# Editing a minibinder against an olive glycosyltransferase subunit

The target is phosphatidylinositol N-acetylglucosaminyltransferase subunit A from olive (Olea europaea subsp. europaea).

Target sequence: MLRDVYQIPHRRVHVIINGVDEDDFREDFRLGQEFRSKIGIPQNASIVLGVAGRLVKDKGHSLLHEAFSELKLKYPNVYLIVAGSGPWKQRYKDLGPQSIVLGSMSPSELRAFYNAINIFVNPTLRPQGLDLTLMEAMMSGKPVMASRFPSIKGTIVVKDEFGFMFSPNVESLSQALELVAI

Starting minibinder: SYEEAMRVLRSIYRKLRASGGRPVVSDEELRLLERIADALLSVSGDDEESRMRRRFGPVFKFYAEILRQSQ

Predicted structure:
């Protein structure tokens, strides 16, 4: 920070902004709004969903793809933005203009991505280890919607009356998505 | 507190980034994770921020379980 303040504007040295800035996922409303403009999210978007990481089956992209294909027919102003690459990239592109596929992103681009969404979706099909993208969304102050497994709750069923913990199936995910689309 | 939850989350995140997915944490850190999870689950209110904070609770519980099993 002292380097940026006293010698060179941070724009000129963004490549030497150390890992703190790239790893410092924080809420930044203006950064999010600038990113929405850059990627073409219209002003009338009601809810912007986000998903990130490798676009492989075990991460639940088949579930999210199907659930969003239904959601967009009912709510024409909901958007899904997809960061990453993998076999499901083209499937998300095939959903049409409400599904914006961004490709692989640097940490600084991901900071903007997380700030541009209203809610982050982690629809994994099976228990995974610690998920960096889920943590990054949480650190950016964004609500999360994540697959529920008995081990995730650890004890008893904790009711998430708004559907933000969902079973890894299309019906449960669709119900959760509709609660946020309203 | 929410600020304490975020400091702990950032600490675990940095360890995860450094370790490639296998961070080493102390028993004190595990107990802190569990206390934070319980506190987040106890947040009352129907506003969006309160709901968000409650939803973080199950994630912190899951992270504590994963870390405990890997020790």
């Amino acid at each position: 920070m002292l380097r940026d303040v006293y010698q060179i504007p941070h724009r000129r040295v963004h490549v030497i902004i150390n890992g703190v800035d790239e790893d410092d996922f924080r809420e930044d409303f203006r950064l999010g709004q600038e990113f929405r403009s850059k990627i073409g999210i219209p002003q009338n978007a009601s809810i912007v969903l986000g998903v990130a990481g490798r676009l492989v089956k075990d991460k639940g992209h088949s579930l999210l793809h199907e659930a969003f294909s239904e959601l967009k027919l009912k709510y024409p102003n909901v958007y899904l933005i997809v960061a990453g690459s993998g076999p499901w990239k083209q499937r998300y592109k095939d959903l049409g203009p409400q599904s914006i596929v961004l490709g692989s992103m640097s940490p600084s681009e991901l900071r903007a991505f997380y700030n541009a969404i209203n809610i982050f979706v982690n629809p994994t099909l099976r228990p995974q280890g610690l998920d960096l993208t889920l943590m990054e969304a949480m650190m950016s102050g964004k609500p999360v919607m994540a697959s529920r497994f008995p081990s995730i709750k650890g004890t008893i069923v904790v009711k998430d009356e708004f559907g933000f913990m969902f079973s890894p199936n299309v019906e449960s995910l669709s119900q959760a998505l509709e609660l946020v689309a309203i | 507190s929410y600020e304490e939850a975020m400091r702990v989350l950032r600490s675990i995140y940095r360890k995860l980034r450094a370790s490639g997915g296998r961070p080493v944490v102390s028993d004190e850190e595990l107990r802190l994770l569990e206390r934070i999870a319980d506190a987040l689950l106890s947040v009352s209110g129907d506003d969006e921020e309160s709901r968000m904070r409650r939803r973080f609770g199950p994630v912190f519980k899951f992270y504590a379980e994963i870390l405990r099993q890997s020790q």

All structures and outcomes here are computed predictions, and none has been measured in the laboratory.

## 1. Position 12

With leucine in place of Ile12 in the binder's first helix, predicted affinity rises. Both side chains rest against the target's Met135, and binder Pro23 actually loses its contact with target Leu130, so the contacts do not explain the gain. Leucine's greater preference for helices may contribute. This variant becomes the working design.

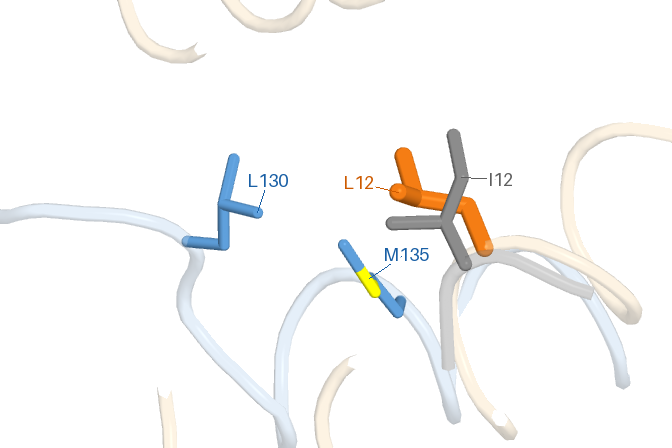
Leucine in place of Ile12 near Leu130 and Met135, with the old side chain gray, the new one orange and target residues blue. The close-ups each come from a single predicted structure, whose polar contacts are dashed; the description keeps to bonds found in a majority of the models.

## 2. Positions 9, 56 and 65

Histidine in place of Leu9, leucine in place of Phe56 and serine in place of Glu65 make a much poorer predicted binder. The pose shifts, and positions 9 and 56 both leave the target's Met138. Ser65 trades contact with target Ile152 for a hydrogen bond to the Lys153 backbone. Polar histidine may suit the methionine-rich surface badly, but no single edit can be blamed. The working design stands.

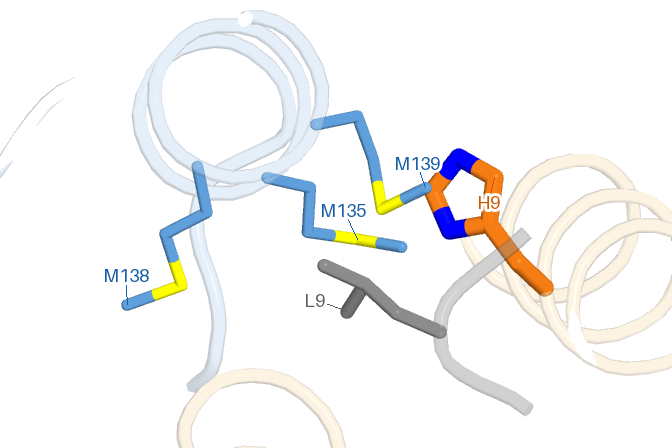
Histidine in place of Leu9, with target Met135, Met138 and Met139.

## 3. Positions 2, 56 and 63

Predicted affinity falls with histidine in place of Tyr2, methionine in place of Phe56 and histidine in place of Tyr63. His2 makes no lasting contact, while Met56 keeps the target's Met138 and Val144. His63 exchanges target Met135 for Leu134, setting a smaller, polar ring among oily side chains, which may be part of the cost. All three edits are dropped.

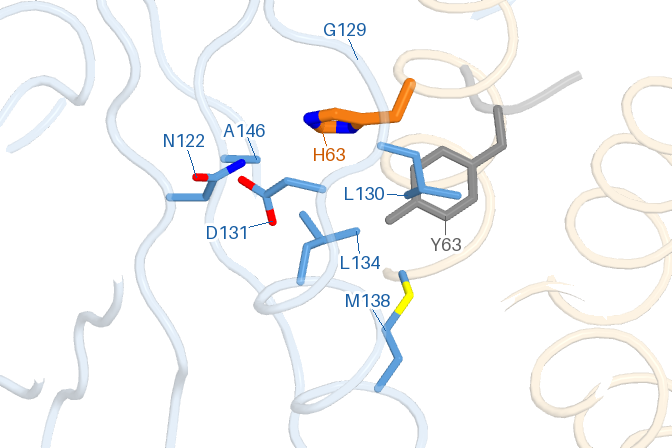
Histidine in place of Tyr63, with target residues including Leu130, Leu134 and Met138.

## 4. Position 9

Phenylalanine in place of Leu9 is predicted to be very damaging. Leucine touches the target's Met135, Met138 and Met139, whereas the ring misses Met138 and the pose shifts. Since both residues are hydrophobic, the likely problem is bulk or shape. Leu9 stays.

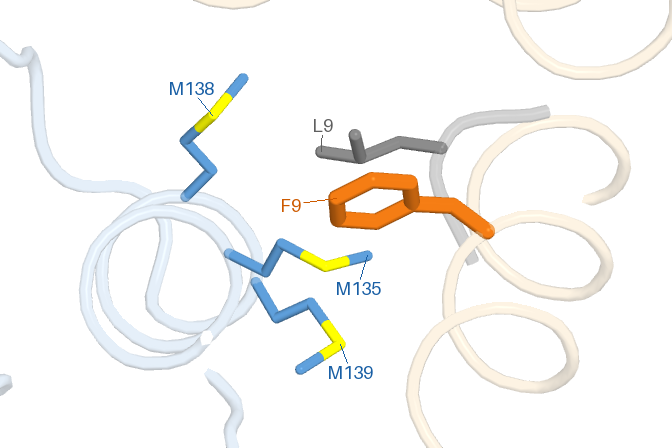
Phenylalanine in place of Leu9, beside target Met135, Met138 and Met139.

## 5. Position 17

Leucine in place of Arg17, in the first helix, is predicted to be tolerated, with essentially no change. Either side chain lies against the target's Leu132, suggesting that arginine's hydrocarbon stem serves as well as leucine there. The working design keeps arginine.

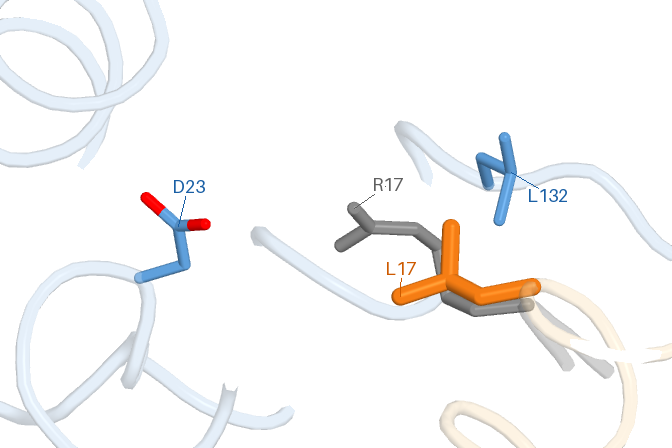
Leucine in place of Arg17, with target Asp23 and Leu132.

## 6. Position 9

With isoleucine in place of Leu9, predicted affinity decreases sharply. Like histidine and phenylalanine, it retains the target's Met135 and Met139 but misses Met138, and binder Leu16 also loses Met135. Isoleucine matches leucine in size but branches nearer the backbone, so this site appears to demand a particular shape. The edit is discarded.

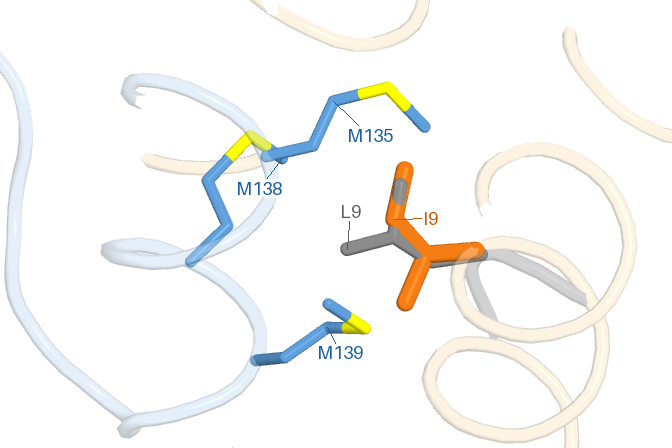
Isoleucine in place of Leu9, next to target Met135, Met138 and Met139.

## 7. Positions 13, 56 and 66

The variant with phenylalanine in place of Tyr13, tyrosine in place of Phe56 and valine in place of Ile66 is a far poorer predicted binder. It adopts a different pose, with Phe13 and Tyr56 both meeting the target's Ile17. Tyr13 had touched a broad patch including target Phe25, Leu132 and Met135, and hydrogen-bonded to Glu136. Losing its hydroxyl could remove an anchor, though the other edits may share responsibility. None is kept.

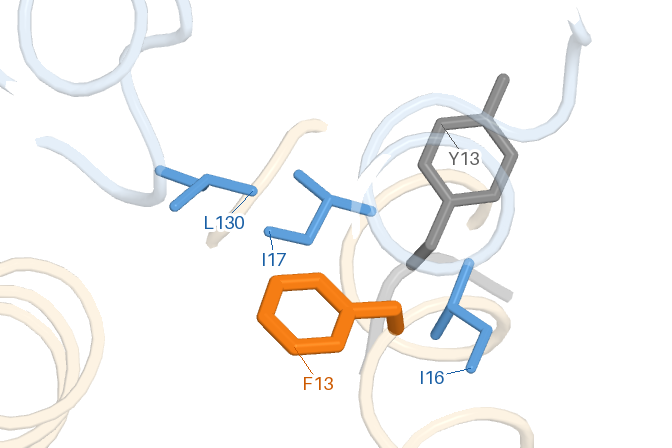
Phenylalanine in place of Tyr13, with the old binder laid onto the new pose and target Ile16, Ile17 and Leu130 drawn.

## 8. Position 59

Predicted affinity falls steeply with tyrosine in place of Val59, in the third helix. Tyrosine keeps the target's Met138, adds Val144 and Phe162, and hydrogen-bonds to the Val144 backbone. However, binder Arg10 loses its hydrogen bond to the target's Met139 backbone, and binder Arg55 leaves target Phe164. The large ring may gain its contacts by unsettling others, and valine remains.

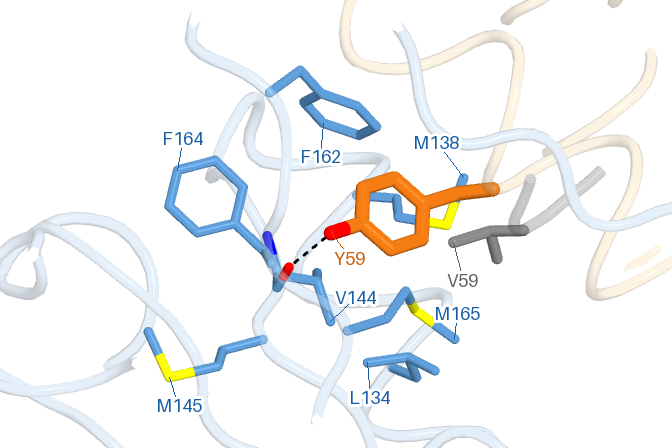
Tyrosine in place of Val59, among target residues including Met138, Val144 and Phe162.

## 9. Position 55

Tryptophan in place of Arg55 leaves predicted affinity about level. Arginine leans on the target's Phe164, and the broad indole ring also covers Pro143 and Phe162. Touching more residues brings no clear benefit here, so the working design is unchanged.

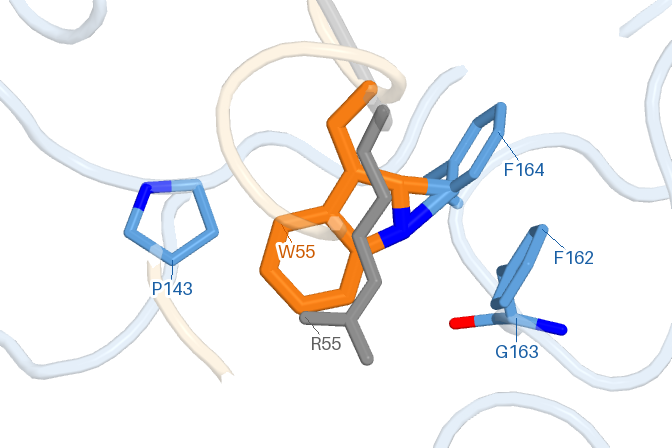
Tryptophan in place of Arg55, with target Pro143, Phe162, Gly163 and Phe164.

## 10. Position 12

Glycine in place of Leu12 gives a much poorer predicted binder. Lacking a side chain, it only grazes the target's Met135, and its flexibility probably weakens the first helix. Helix preference would fit the order seen here: leucine, then isoleucine, then glycine. Leu12 is retained.

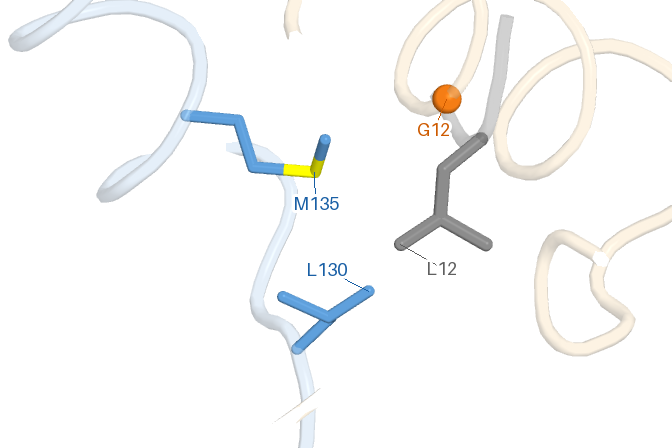
Glycine in place of Leu12, near target Leu130 and Met135.

## 11. Position 60

With leucine in place of Phe60, in the third helix, predicted affinity increases greatly. Phenylalanine touched only the target's Met138, while leucine reaches both Met138 and Leu130. Binder Met6 and Leu33 gain contacts with target Met139 and Leu130, respectively, and binder Arg17 forms a salt bridge with target Asp23. The smaller side chain may let the helices settle more snugly. This is the new working design.

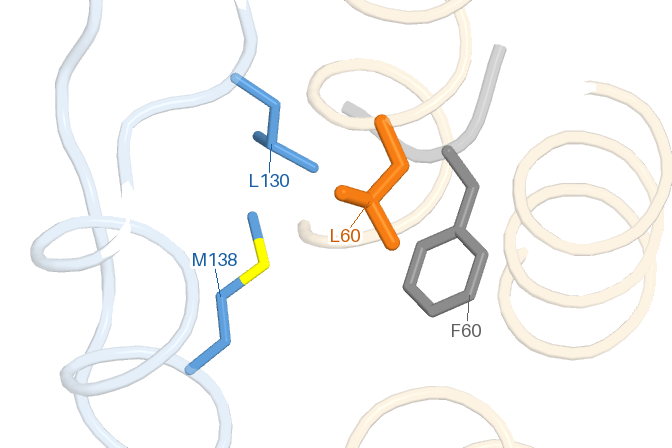
Leucine in place of Phe60, with target Leu130 and Met138.

## 12. Positions 2, 52 and 56

Together, tryptophan in place of Tyr2, lysine in place of Met52 and glycine in place of Phe56 are predicted to be damaging. Trp2 gains the target's Gly141, but Lys52 only brushes Pro143, and Gly56 gives up the ring that covered Met138 and Lys142. Lost hydrophobic coverage is a plausible cause, though the edits cannot be separated. They are set aside.

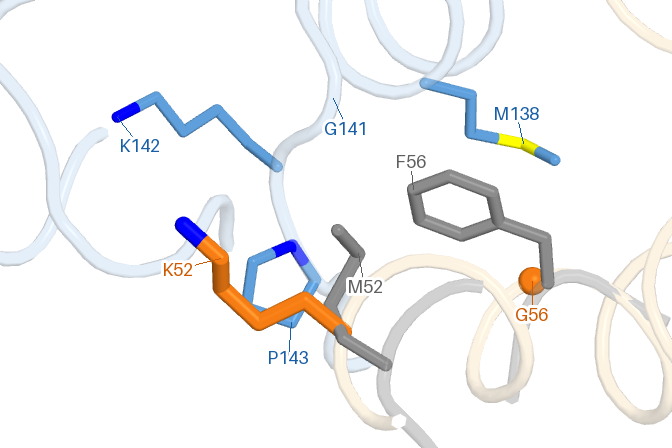
Glycine in place of Phe56 and lysine in place of Met52, with target Met138, Gly141, Lys142 and Pro143.

## 13. Position 60

Threonine in place of Leu60 makes predicted affinity fall a long way. The short, polar side chain loses the target's Leu130 and scarcely reaches Met138. Neither it nor phenylalanine spans both residues, suggesting that this site needs a medium-sized aliphatic group. Leucine stays.

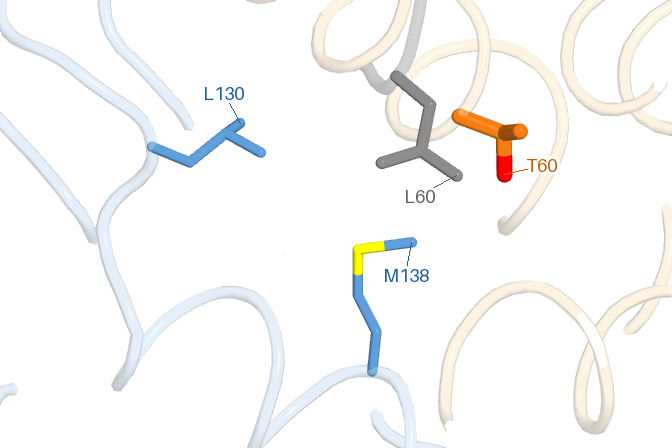
Threonine in place of Leu60, with target Leu130 and Met138.

## 14. Position 14

Predicted affinity decreases with glycine in place of Arg14. Neither residue holds a persistent target contact in this comparison, so direct interactions offer little explanation. Glycine may loosen the first helix beside the binder's Tyr13. The working design keeps Arg14.

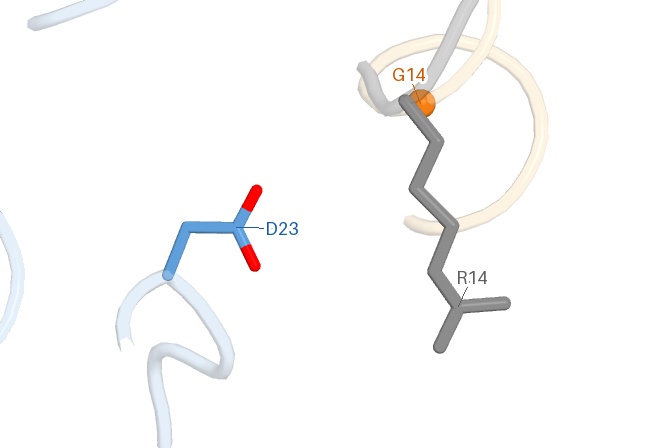
Glycine in place of Arg14, near target Asp23.

## 15. Positions 34, 61 and 65

Phenylalanine in place of Glu34, alanine in place of Lys61 and aspartate in place of Glu65 yield a better predicted binder. In the second helix, Phe34 meets the target's Thr155, where glutamate had no lasting contact. Ala61 nestles against target Ile156, as does binder Leu41. Asp65 moves from the target's Ile152 and Lys153 to Gly154 and Thr155, hydrogen-bonding to the threonine's backbone and side chain. The edits appear to secure this loop jointly, and all three enter the working design.

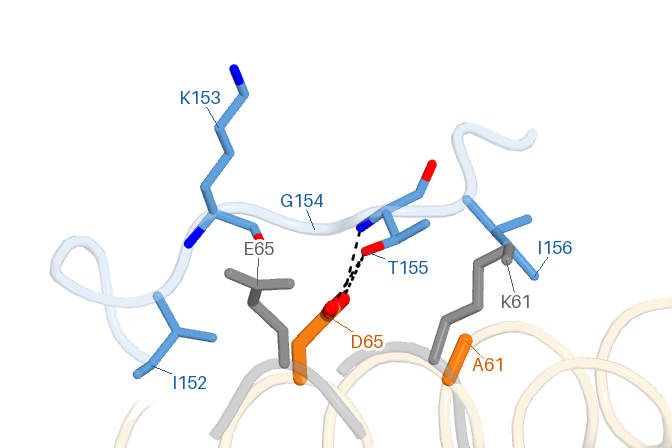
Aspartate in place of Glu65 and alanine in place of Lys61, along the target loop from Ile152 to Ile156.

## 16. Position 62

Lysine in place of Phe62 is predicted to be severely damaging. The ring sat among the target's Arg148, Phe149, Ile152 and Met165, but lysine finds no stable partner and the binder takes a different pose. A positive charge probably suits this largely hydrophobic site poorly, especially beside an arginine. Phe62 remains.

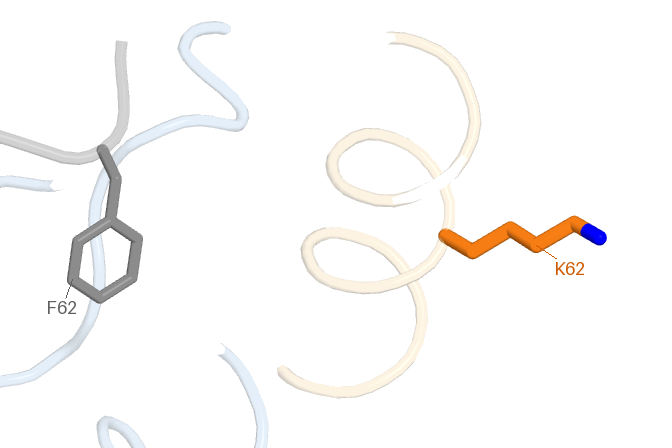
Lysine in place of Phe62, with the old binder laid onto the new pose and no target residue close enough to draw.

## 17. Positions 55, 58 and 65

With leucine in place of Arg55, alanine in place of Pro58 and glutamate in place of Asp65, predicted affinity falls. Leu55 keeps the target's Phe164 but swaps Glu161 for Val144, and Ala58 still touches Val158. Glu65 loses both hydrogen bonds to target Thr155, while binder Phe34 and Leu41 leave that loop. Aspartate's shorter reach may matter, though this variant does not isolate it. The working design holds.

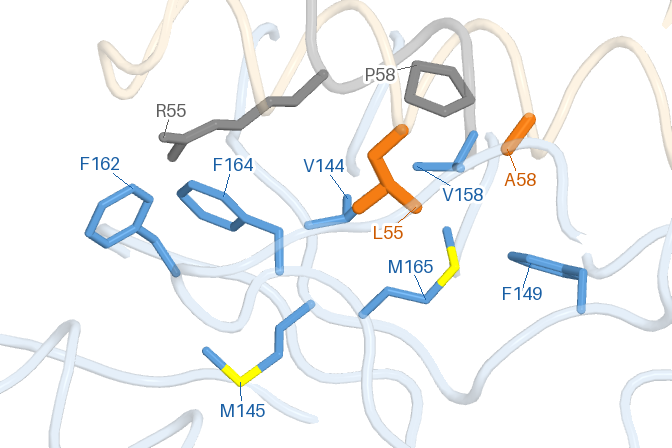
Leucine in place of Arg55 and alanine in place of Pro58, with target residues including Val144, Val158 and Phe164.

## 18. Position 66

Methionine in place of Ile66 produces a poorer predicted binder. Isoleucine fits between the target's Pro127–Gly129 stretch, Phe149 and Ile152, whereas methionine keeps only Pro127. Binder Phe62 also loses target Ile152. A compact, branched side chain seems to fill this space better than a flexible one, so Ile66 stays.

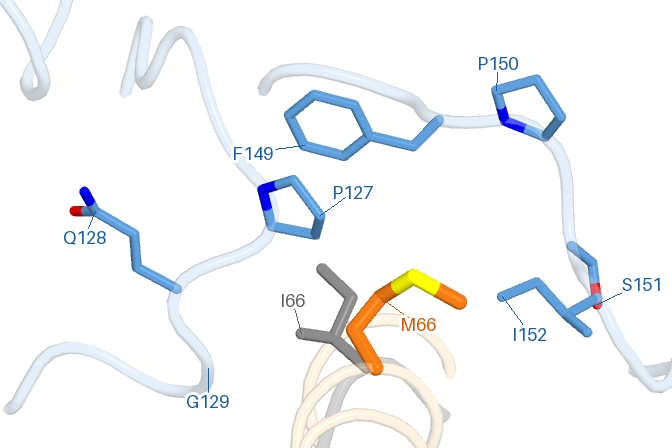
Methionine in place of Ile66, with target residues including Pro127, Phe149 and Ile152.

## What the predictions favor

The best design is variant 15, a far better predicted binder than the start, with a confidently modelled interface. It carries Leu12, Phe34, Leu60, Ala61 and Asp65.

Final sequence: SYEEAMRVLRSLYRKLRASGGRPVVSDEELRLLFRIADALLSVSGDDEESRMRRRFGPVLAFYADILRQSQ

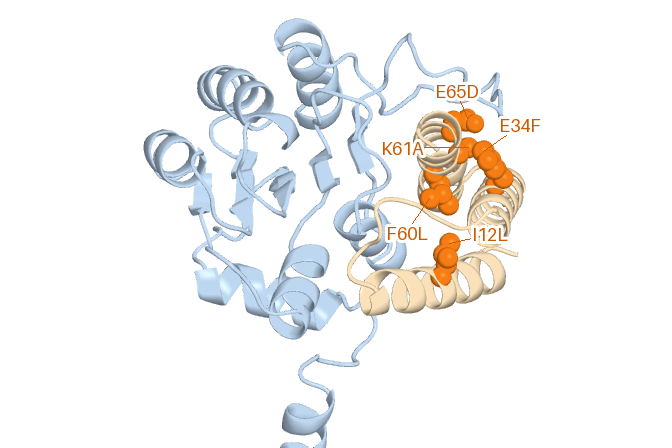
The final complex, with the target pale blue, the binder pale orange and side chains that differ from the start as orange spheres.

The predictions favor closely fitted hydrophobic side chains over the target's Leu130, Met135, Met138 and Met139. On the binder, that means leucine at 9 and 60 and a small residue such as valine at 59. Leucine is also preferred at 12, perhaps for helix support, since its Met135 contact is absent from the final model. Tyr13, Phe56 and Tyr63 add aromatic coverage, although they were changed only in combinations.

Around the target's Phe149 and Ile152, the models favor the binder's Phe62 ring and branched Ile66. At target Thr155 and Ile156, they favor Phe34, small Ala61 and hydrogen-bonding Asp65 as a set.

Binder positions 17 and 55 appear more permissive. The edits to avoid are bulky rings at 9, 59 or 60, isoleucine at 9, threonine at 60, lysine at 62, methionine at 66 and glycine at 12 or 14.